The target was an archaeal DUF5611 domain-containing protein, with the sequence: MVRDYPVKKGIKMDNDYIKSILQEFAGGIKEEGGHIISNFPGLKRIELWTDGKKLFAITETDTSYEKPQETIKNYNALIEKLTGYTAKERKKLLSK

The starting binder was a 64-residue minibinder: MKEYIKELLEFLIEEYADSAEKRRYFERILRDIDSVDPEDIYDFLQDSFSDLVEEFEKKQKEKQ

The two are predicted to dock like this:
């Protein structure tokens, strides 16, 4: 399922930006068909892209991973750094 | 929110986890639920298991 995330004003969202942030969390970054794919601890797959306004993500969780709490924290930190919004802020935006 | 997330995790364990691996995964999250903010857990589950979260929430509304 494709997830979309709002991006805070002032952030220039493009694939170079996504790669620059993603490399702090993951390795093996490559680009296929305009989408950025990498290794991510606790995910079998992470695929990120943008239309210049929103961030889009597809993830596949690795249920064999021993530390799901770390995956949750790291993934949310990645999204927060990319978009400028925390999960709490996104929830407030969507519930209005 | 924490109680809602506990119920959601229990639903995932009971209705989705068709292997010992999947059960252990969700049980670890539930066991250490205080180690991560409930909103972060919910957001991650919505991203990774969106169809199941929707099913859970539909069932919760039907109980009300």
């Amino acid at each position: 399922m494709v997830r979309d995330y709002p991006v805070k004003k002032g952030i220039k969202m493009d694939n170079d930006y996504i790669k620059s942030i993603l490399q702090e969390f993951a390795g093996g970054i490559k680009e296929e068909g305009g989408h950025i794919i990498s290794n991510f601890p606790g995910l079998k797959r992470i695929e990120l892209w943008t239309d210049g306004k929103k961030l889009f993500a597809i993830t596949e969780t690795d249920t064999s991973y021993e530390k799901p709490q770390e995956t949750i924290k790291n993934y949310n930190a990645l999204i927060e750094k990319l978009t400028g919004y925390t999960a709490k802020e996104r929830k407030k935006l969507l519930s209005k | 929110m924490k109680e809602y997330i506990k119920e959601l995790l229990e639903f995932l364990i009971e209705e989705y986890a068709d292997s010992a691996e999947k059960r252990r995964y969700f049980e670890r999250i539930l066991r250490d639920i205080d180690s991560v903010d409930p909103e972060d857990i919910y957001d991650f589950l919505q991203d990774s298991f969106s169809d199941l979260v929707e099913e859970f929430e539909k069932k919760q509304k039907e109980k009300q």

The site on the target combined strand residues (Arg3, Tyr5, Thr59, Thr61), a loop around Thr63, a helical stretch from Pro68 to Asn76, and a basic patch formed by Lys88, Arg90 and Lys91. The binder faced it mainly with helices 2 and 3. Each design was made from, and compared with, the best one so far, called the template. All structures and outcomes here were computed predictions, untested by experiment.

## Design 1: E3R and D47Q

Following E3R and D47Q, the target was predicted to be bound better than by the starting binder. In binder helix 3, Gln47 kept the aspartate's hydrogen bonds to target Tyr5, Thr59 and Tyr75, and packed against Thr59 in place of Arg3. A longer, neutral amide may have suited this cluster of hydroxyls. Binder position 3 made no lasting contact either way, so D47Q was the likelier cause, though neither edit was tested alone. Both entered the template.

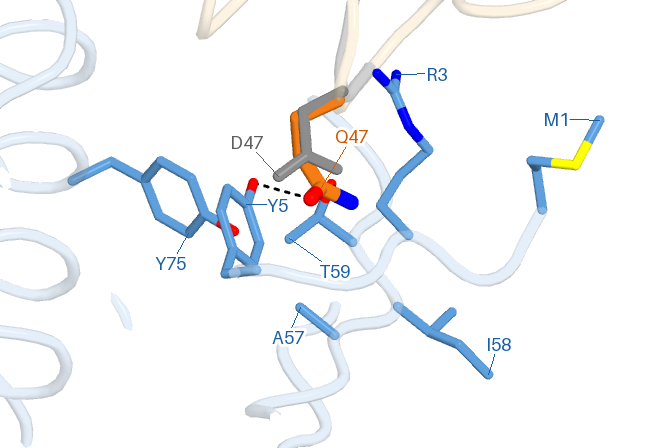
D47Q, with the old side chain in gray, the new one in orange, and target residues including Tyr5, Thr59 and Tyr75 in blue. Each close-up shows one of several predicted models, with close polar atoms joined by dashes; some don't hold up in repeat predictions, and the text doesn't count them.

## Design 2: Q46E

With Q46E applied, modelled binding stayed flat. Gln46, in binder helix 3, had only grazed target Arg3, whereas glutamate formed a salt bridge with it. The attraction may have been offset by the cost of drawing charges away from water. The edit was not kept.

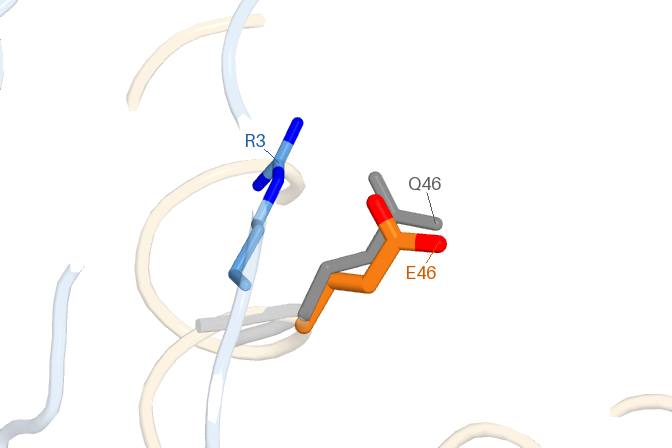
Q46E beside target Arg3.

## Design 3: Y25K and R28E

Together, Y25K and R28E were predicted to be highly detrimental to binding. In binder helix 2, Tyr25 had rested on target Thr61, Thr63 and Pro68, while binder Arg28 had touched target Pro68 and made a backbone hydrogen bond with Gln69. The edited binder could not be placed reliably, so its contacts were unknown. Loss of packing around the proline was a plausible cause, but the two edits could not be separated. Both were discarded.

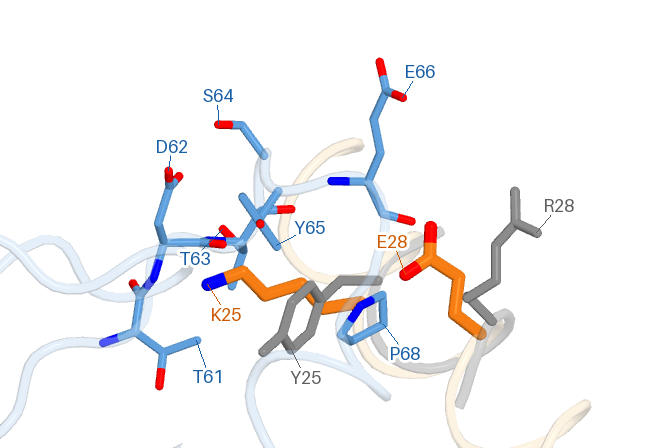
Y25K and R28E laid onto the earlier pose, near target Thr61, Thr63 and Pro68.

## Design 4: E21R and E39D

After E21R and E39D, the target was expected to be bound about as well as by the template. Binder Arg21, in helix 2, preserved the hydrogen bond to target Thr63 and the packing against Thr63 and Ser64, suggesting that this loop had little charge preference. Binder Asp39, in helix 3, stayed against target Ala87 and Lys88 and added a salt bridge to Lys91, without net benefit. The template was unchanged.

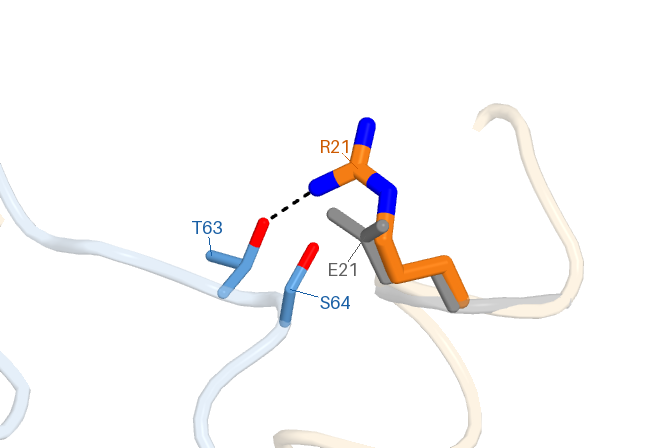
E21R beside target Thr63 and Ser64.

## Design 5: D43S and S48A

When D43S and S48A were applied, predicted binding went up. In binder helix 3, Asp43 had touched target Ala87 and formed a salt bridge with Arg90. Serine instead made hydrogen bonds to target Arg3, Asn76 and Arg90, plus a backbone bond with Arg3. Binder Gln46 also gained packing and a hydrogen bond with that arginine. Binder Ala48 gave up serine's hydrogen bond to target Thr61 and only brushed Thr59 and Thr61. The wider polar network may have outweighed that loss, although neither edit was isolated. Both were carried forward.

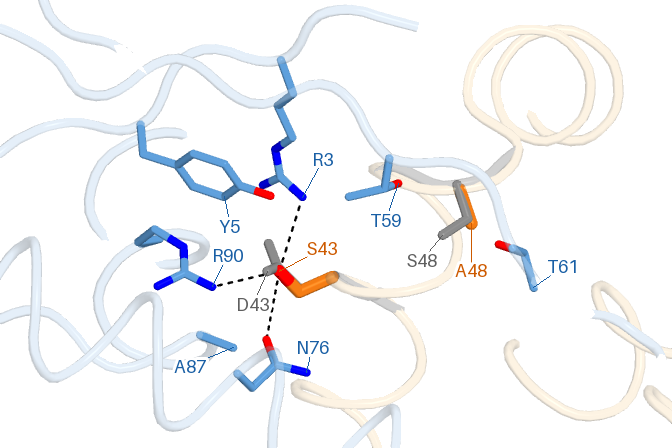
D43S and S48A among target Arg3, Thr59, Thr61, Asn76 and Arg90.

## Design 6: E62A

Applied to this template, E62A was predicted to be neutral for binding. Neither glutamate nor alanine at this position in binder helix 4 made a persistent target contact, which probably explained the indifference. The edit was set aside.

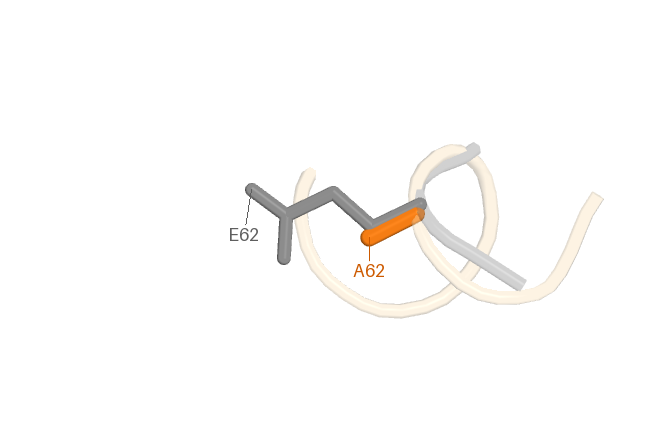
E62A, with no target residue close enough to be drawn.

## Design 7: E39F

Following E39F, the target was predicted to be bound better than by the template. In binder helix 3, Glu39 had lain against target Ala87 and Lys88. Phenylalanine extended this packing to target Lys91, which binder Tyr42 now also touched. Lysine carries its charge at the end of a long hydrocarbon chain, and the ring probably benefited from covering these chains, even though the patch was basic. This design became the template.

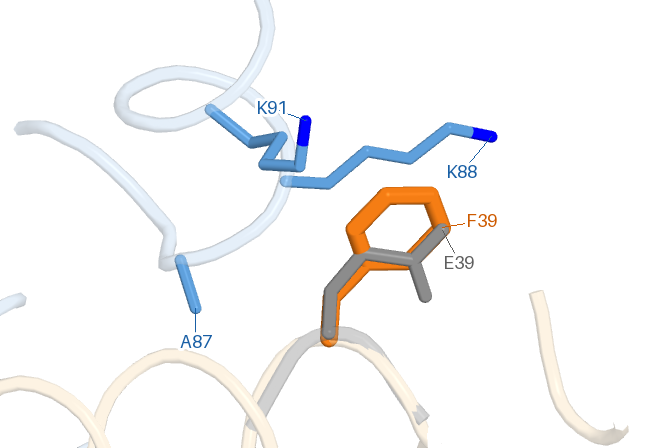
E39F with target Ala87, Lys88 and Lys91.

## Design 8: F44L

With F44L, computed binding fell sharply. Phe44, in binder helix 3, had nestled among target Leu43, Thr71, Ile72 and Tyr75. Leucine held no stable contact, and binder Ser43 and Gln46 lost their hydrogen bonds to target Arg3. Hydrophobicity alone was apparently insufficient: the large, flat ring may have seated the helix so that its polar neighbours could reach their partners. The template kept Phe44.

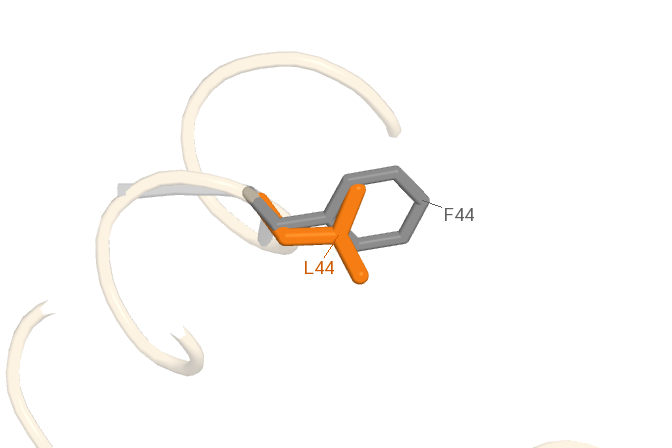
F44L, with the old binder laid onto the new pose and no target residue near enough to draw.

## Design 9: D32K and Q46E

The pair D32K and Q46E was predicted to be strongly detrimental to binding. Asp32, in binder helix 2, had packed against and hydrogen-bonded to target Gln69, whereas lysine found no steady partner. The binder adopted a different pose, in which its residue 46 left target Arg3 and lay against Lys91. Because Q46E had been neutral on an earlier template, suspicion fell on D32K. Neither edit was retained.

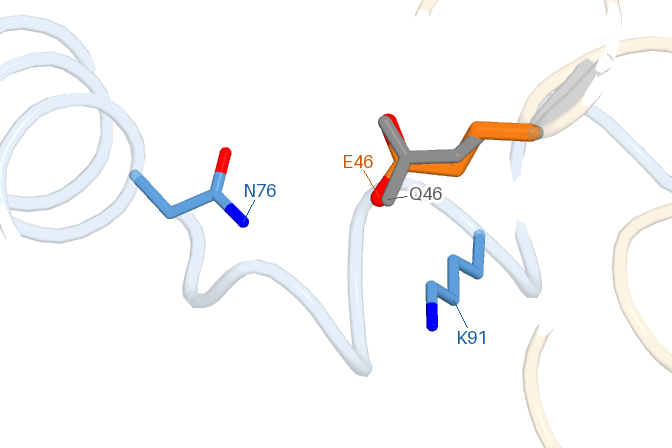
Q46E, with the old binder laid onto the new pose, near target Asn76 and Lys91.

## Design 10: Q46E

After Q46E alone, the target was expected to be bound about as well as before. Binder Glu46 replaced a hydrogen bond to target Arg3 with a salt bridge, while binder Ser43 lost a hydrogen bond to the same arginine, apparently an even trade. The edit was not kept, but the comparison implicated D32K in the large loss of design 9.

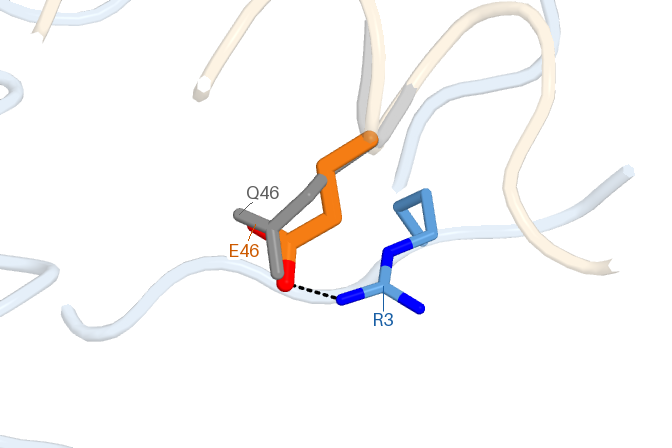
Q46E next to target Arg3.

## Design 11: M1S

When M1S was applied, modelled binding stayed level. The binder's terminal methionine had leaned on target Lys91, and serine lost that contact. Elsewhere, binder Arg28 gained hydrogen bonds to the target backbone at Thr63 and Tyr65. Either these changes cancelled or neither mattered much. The template stood.

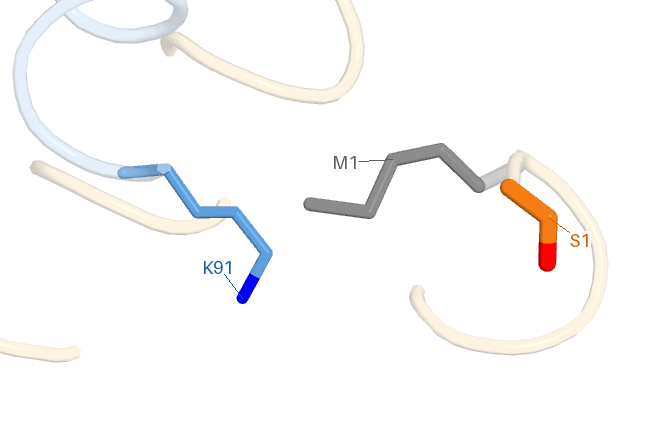
M1S near target Lys91.

## Design 12: K63L

K63L was predicted to be neutral for binding the target. Neither side chain at this position in binder helix 4 engaged the target consistently, so the added hydrophobic surface presumably had nothing to cover. The edit was dropped.

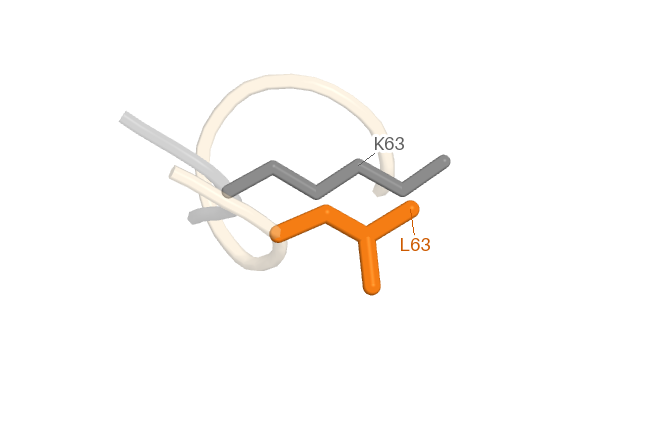
K63L, with no target residue within drawing distance.

## Design 13: D32K and A48S

Following D32K and A48S, the target was predicted to be bound far worse than by the template. Binder residue 32 again lost its hold on target Gln69, and the pose changed. Binder residue 48, formerly close to target Thr59 and Thr61, now skimmed Lys91. Since earlier templates had accommodated Ser48, D32K was the likelier cause, perhaps because it both broke a hydrogen bond and brought positive charge toward the target helix bearing Lys73. Both edits were rejected.

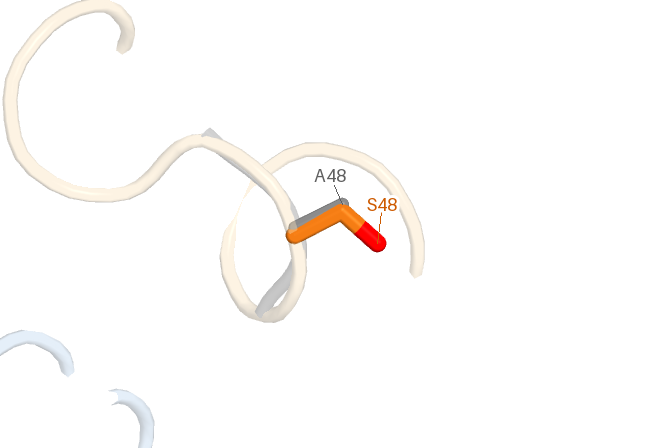
A48S, with the old binder laid onto the new pose and no target residue close enough to show.

## Design 14: F39Y and Y42E

With F39Y and Y42E applied, predicted binding stayed flat. In binder helix 3, Tyr39 covered target Ala87, Lys88 and Lys91 as phenylalanine had. Binder Glu42 remained against target Lys91 and added a salt bridge, while binder Gln46 stopped packing against target Arg3. Once more, a new charge pair came without an overall gain, and the template was unchanged.

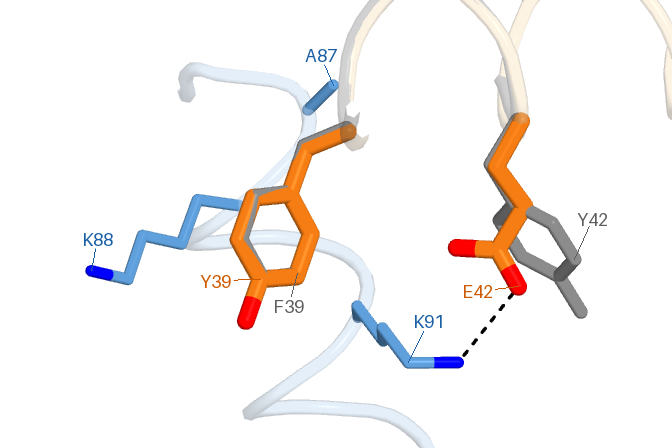
F39Y and Y42E with target Ala87, Lys88 and Lys91.

## Design 15: F39L and F44N

Applied together, F39L and F44N were predicted to be severely detrimental to binding. Neither new side chain in binder helix 3 stayed in contact with the target. Binder Tyr42 also left target Lys91, and binder Ser43 and Gln47 lost hydrogen bonds to target Asn76 and the Ala57 backbone, respectively. Given design 8, replacing Phe44 with a small polar residue might have sufficed, so the effect of F39L remained unknown. Neither edit was kept.

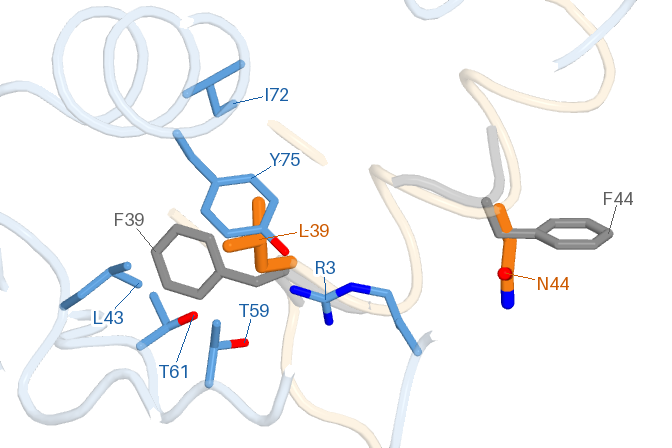
F44N and F39L, with the old binder laid onto the new pose, and target residues including Leu43, Ile72 and Tyr75.

## Design 16: S50W

After S50W, the target was expected to be bound about as well as by the template. Ser50, in binder helix 4, had touched target Met1, and tryptophan reached target Arg3 as well. However, binder Ser43 lost its hydrogen bonds to that arginine, and binder Phe49 left target Thr61. The bulky ring seemed to displace as much as it added, and it was not adopted.

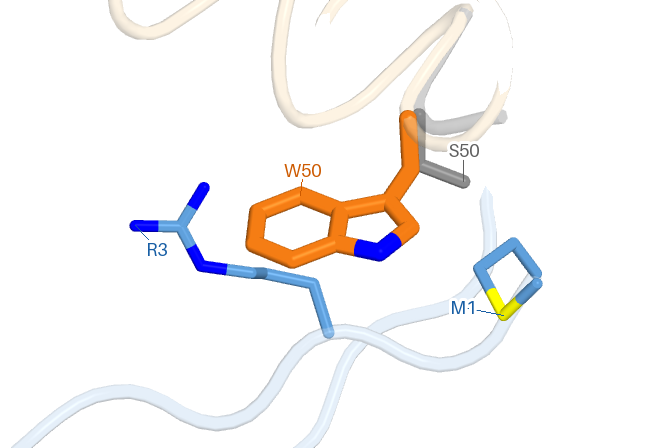
S50W beside target Met1 and Arg3.

## Design 17: F39Y

When F39Y was applied alone, computed binding held steady. Binder Tyr39 lay against target Ala87, Lys88 and Lys91 just as Phe39 had, suggesting that the ring supplied the useful contact and the hydroxyl added little. The template kept phenylalanine.

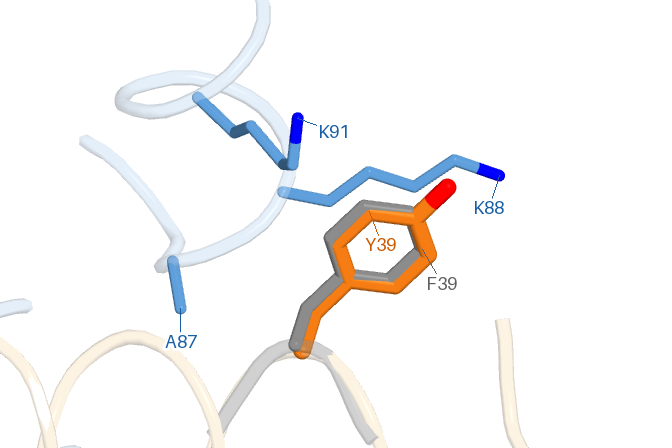
F39Y with target Ala87, Lys88 and Lys91.

## The final design and the target's preferences

The best design overall was design 7, which carried E3R, E39F, D43S, D47Q and S48A. Its interface was modelled with confidence, and it was predicted to bind far better than the starting binder.

Its sequence was: MKRYIKELLEFLIEEYADSAEKRRYFERILRDIDSVDPFDIYSFLQQAFSDLVEEFEKKQKEKQ

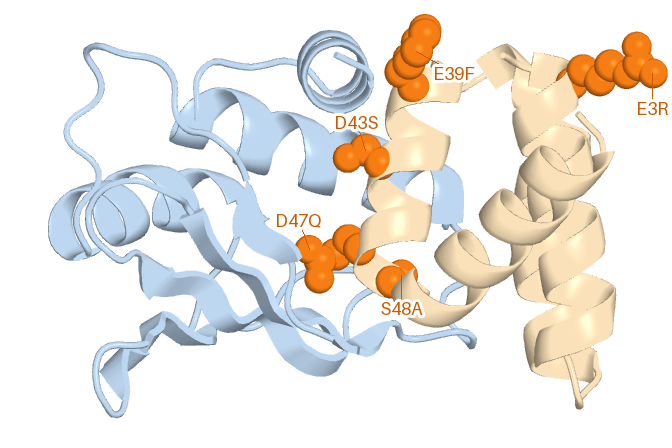
The final complex, with the target in pale blue, the binder in pale orange, and side chains that differ from the start as orange spheres.

The predictions favored a binder with phenylalanine at position 44, set against target Leu43, Thr71, Ile72 and Tyr75, and with phenylalanine or tyrosine at position 39, lying across target Ala87, Lys88 and Lys91. Around these rings they favored neutral hydrogen-bonding side chains: binder Ser43 toward target Arg3, Asn76 and Arg90, and binder Gln47 toward target Tyr5 and Tyr75, though each arrived with a second edit. In binder helix 2, they favored keeping Asp32 against target Gln69, and the binder's Tyr25 and Arg28 against target Pro68.

The changes to avoid in the binder, according to the predictions, were a smaller, non-aromatic residue at 44, lysine at 32, and Y25K combined with R28E. Extra salt bridges to target Arg3 or Lys91, more bulk at binder position 50, and edits at the far end of helix 4 offered no predicted advantage.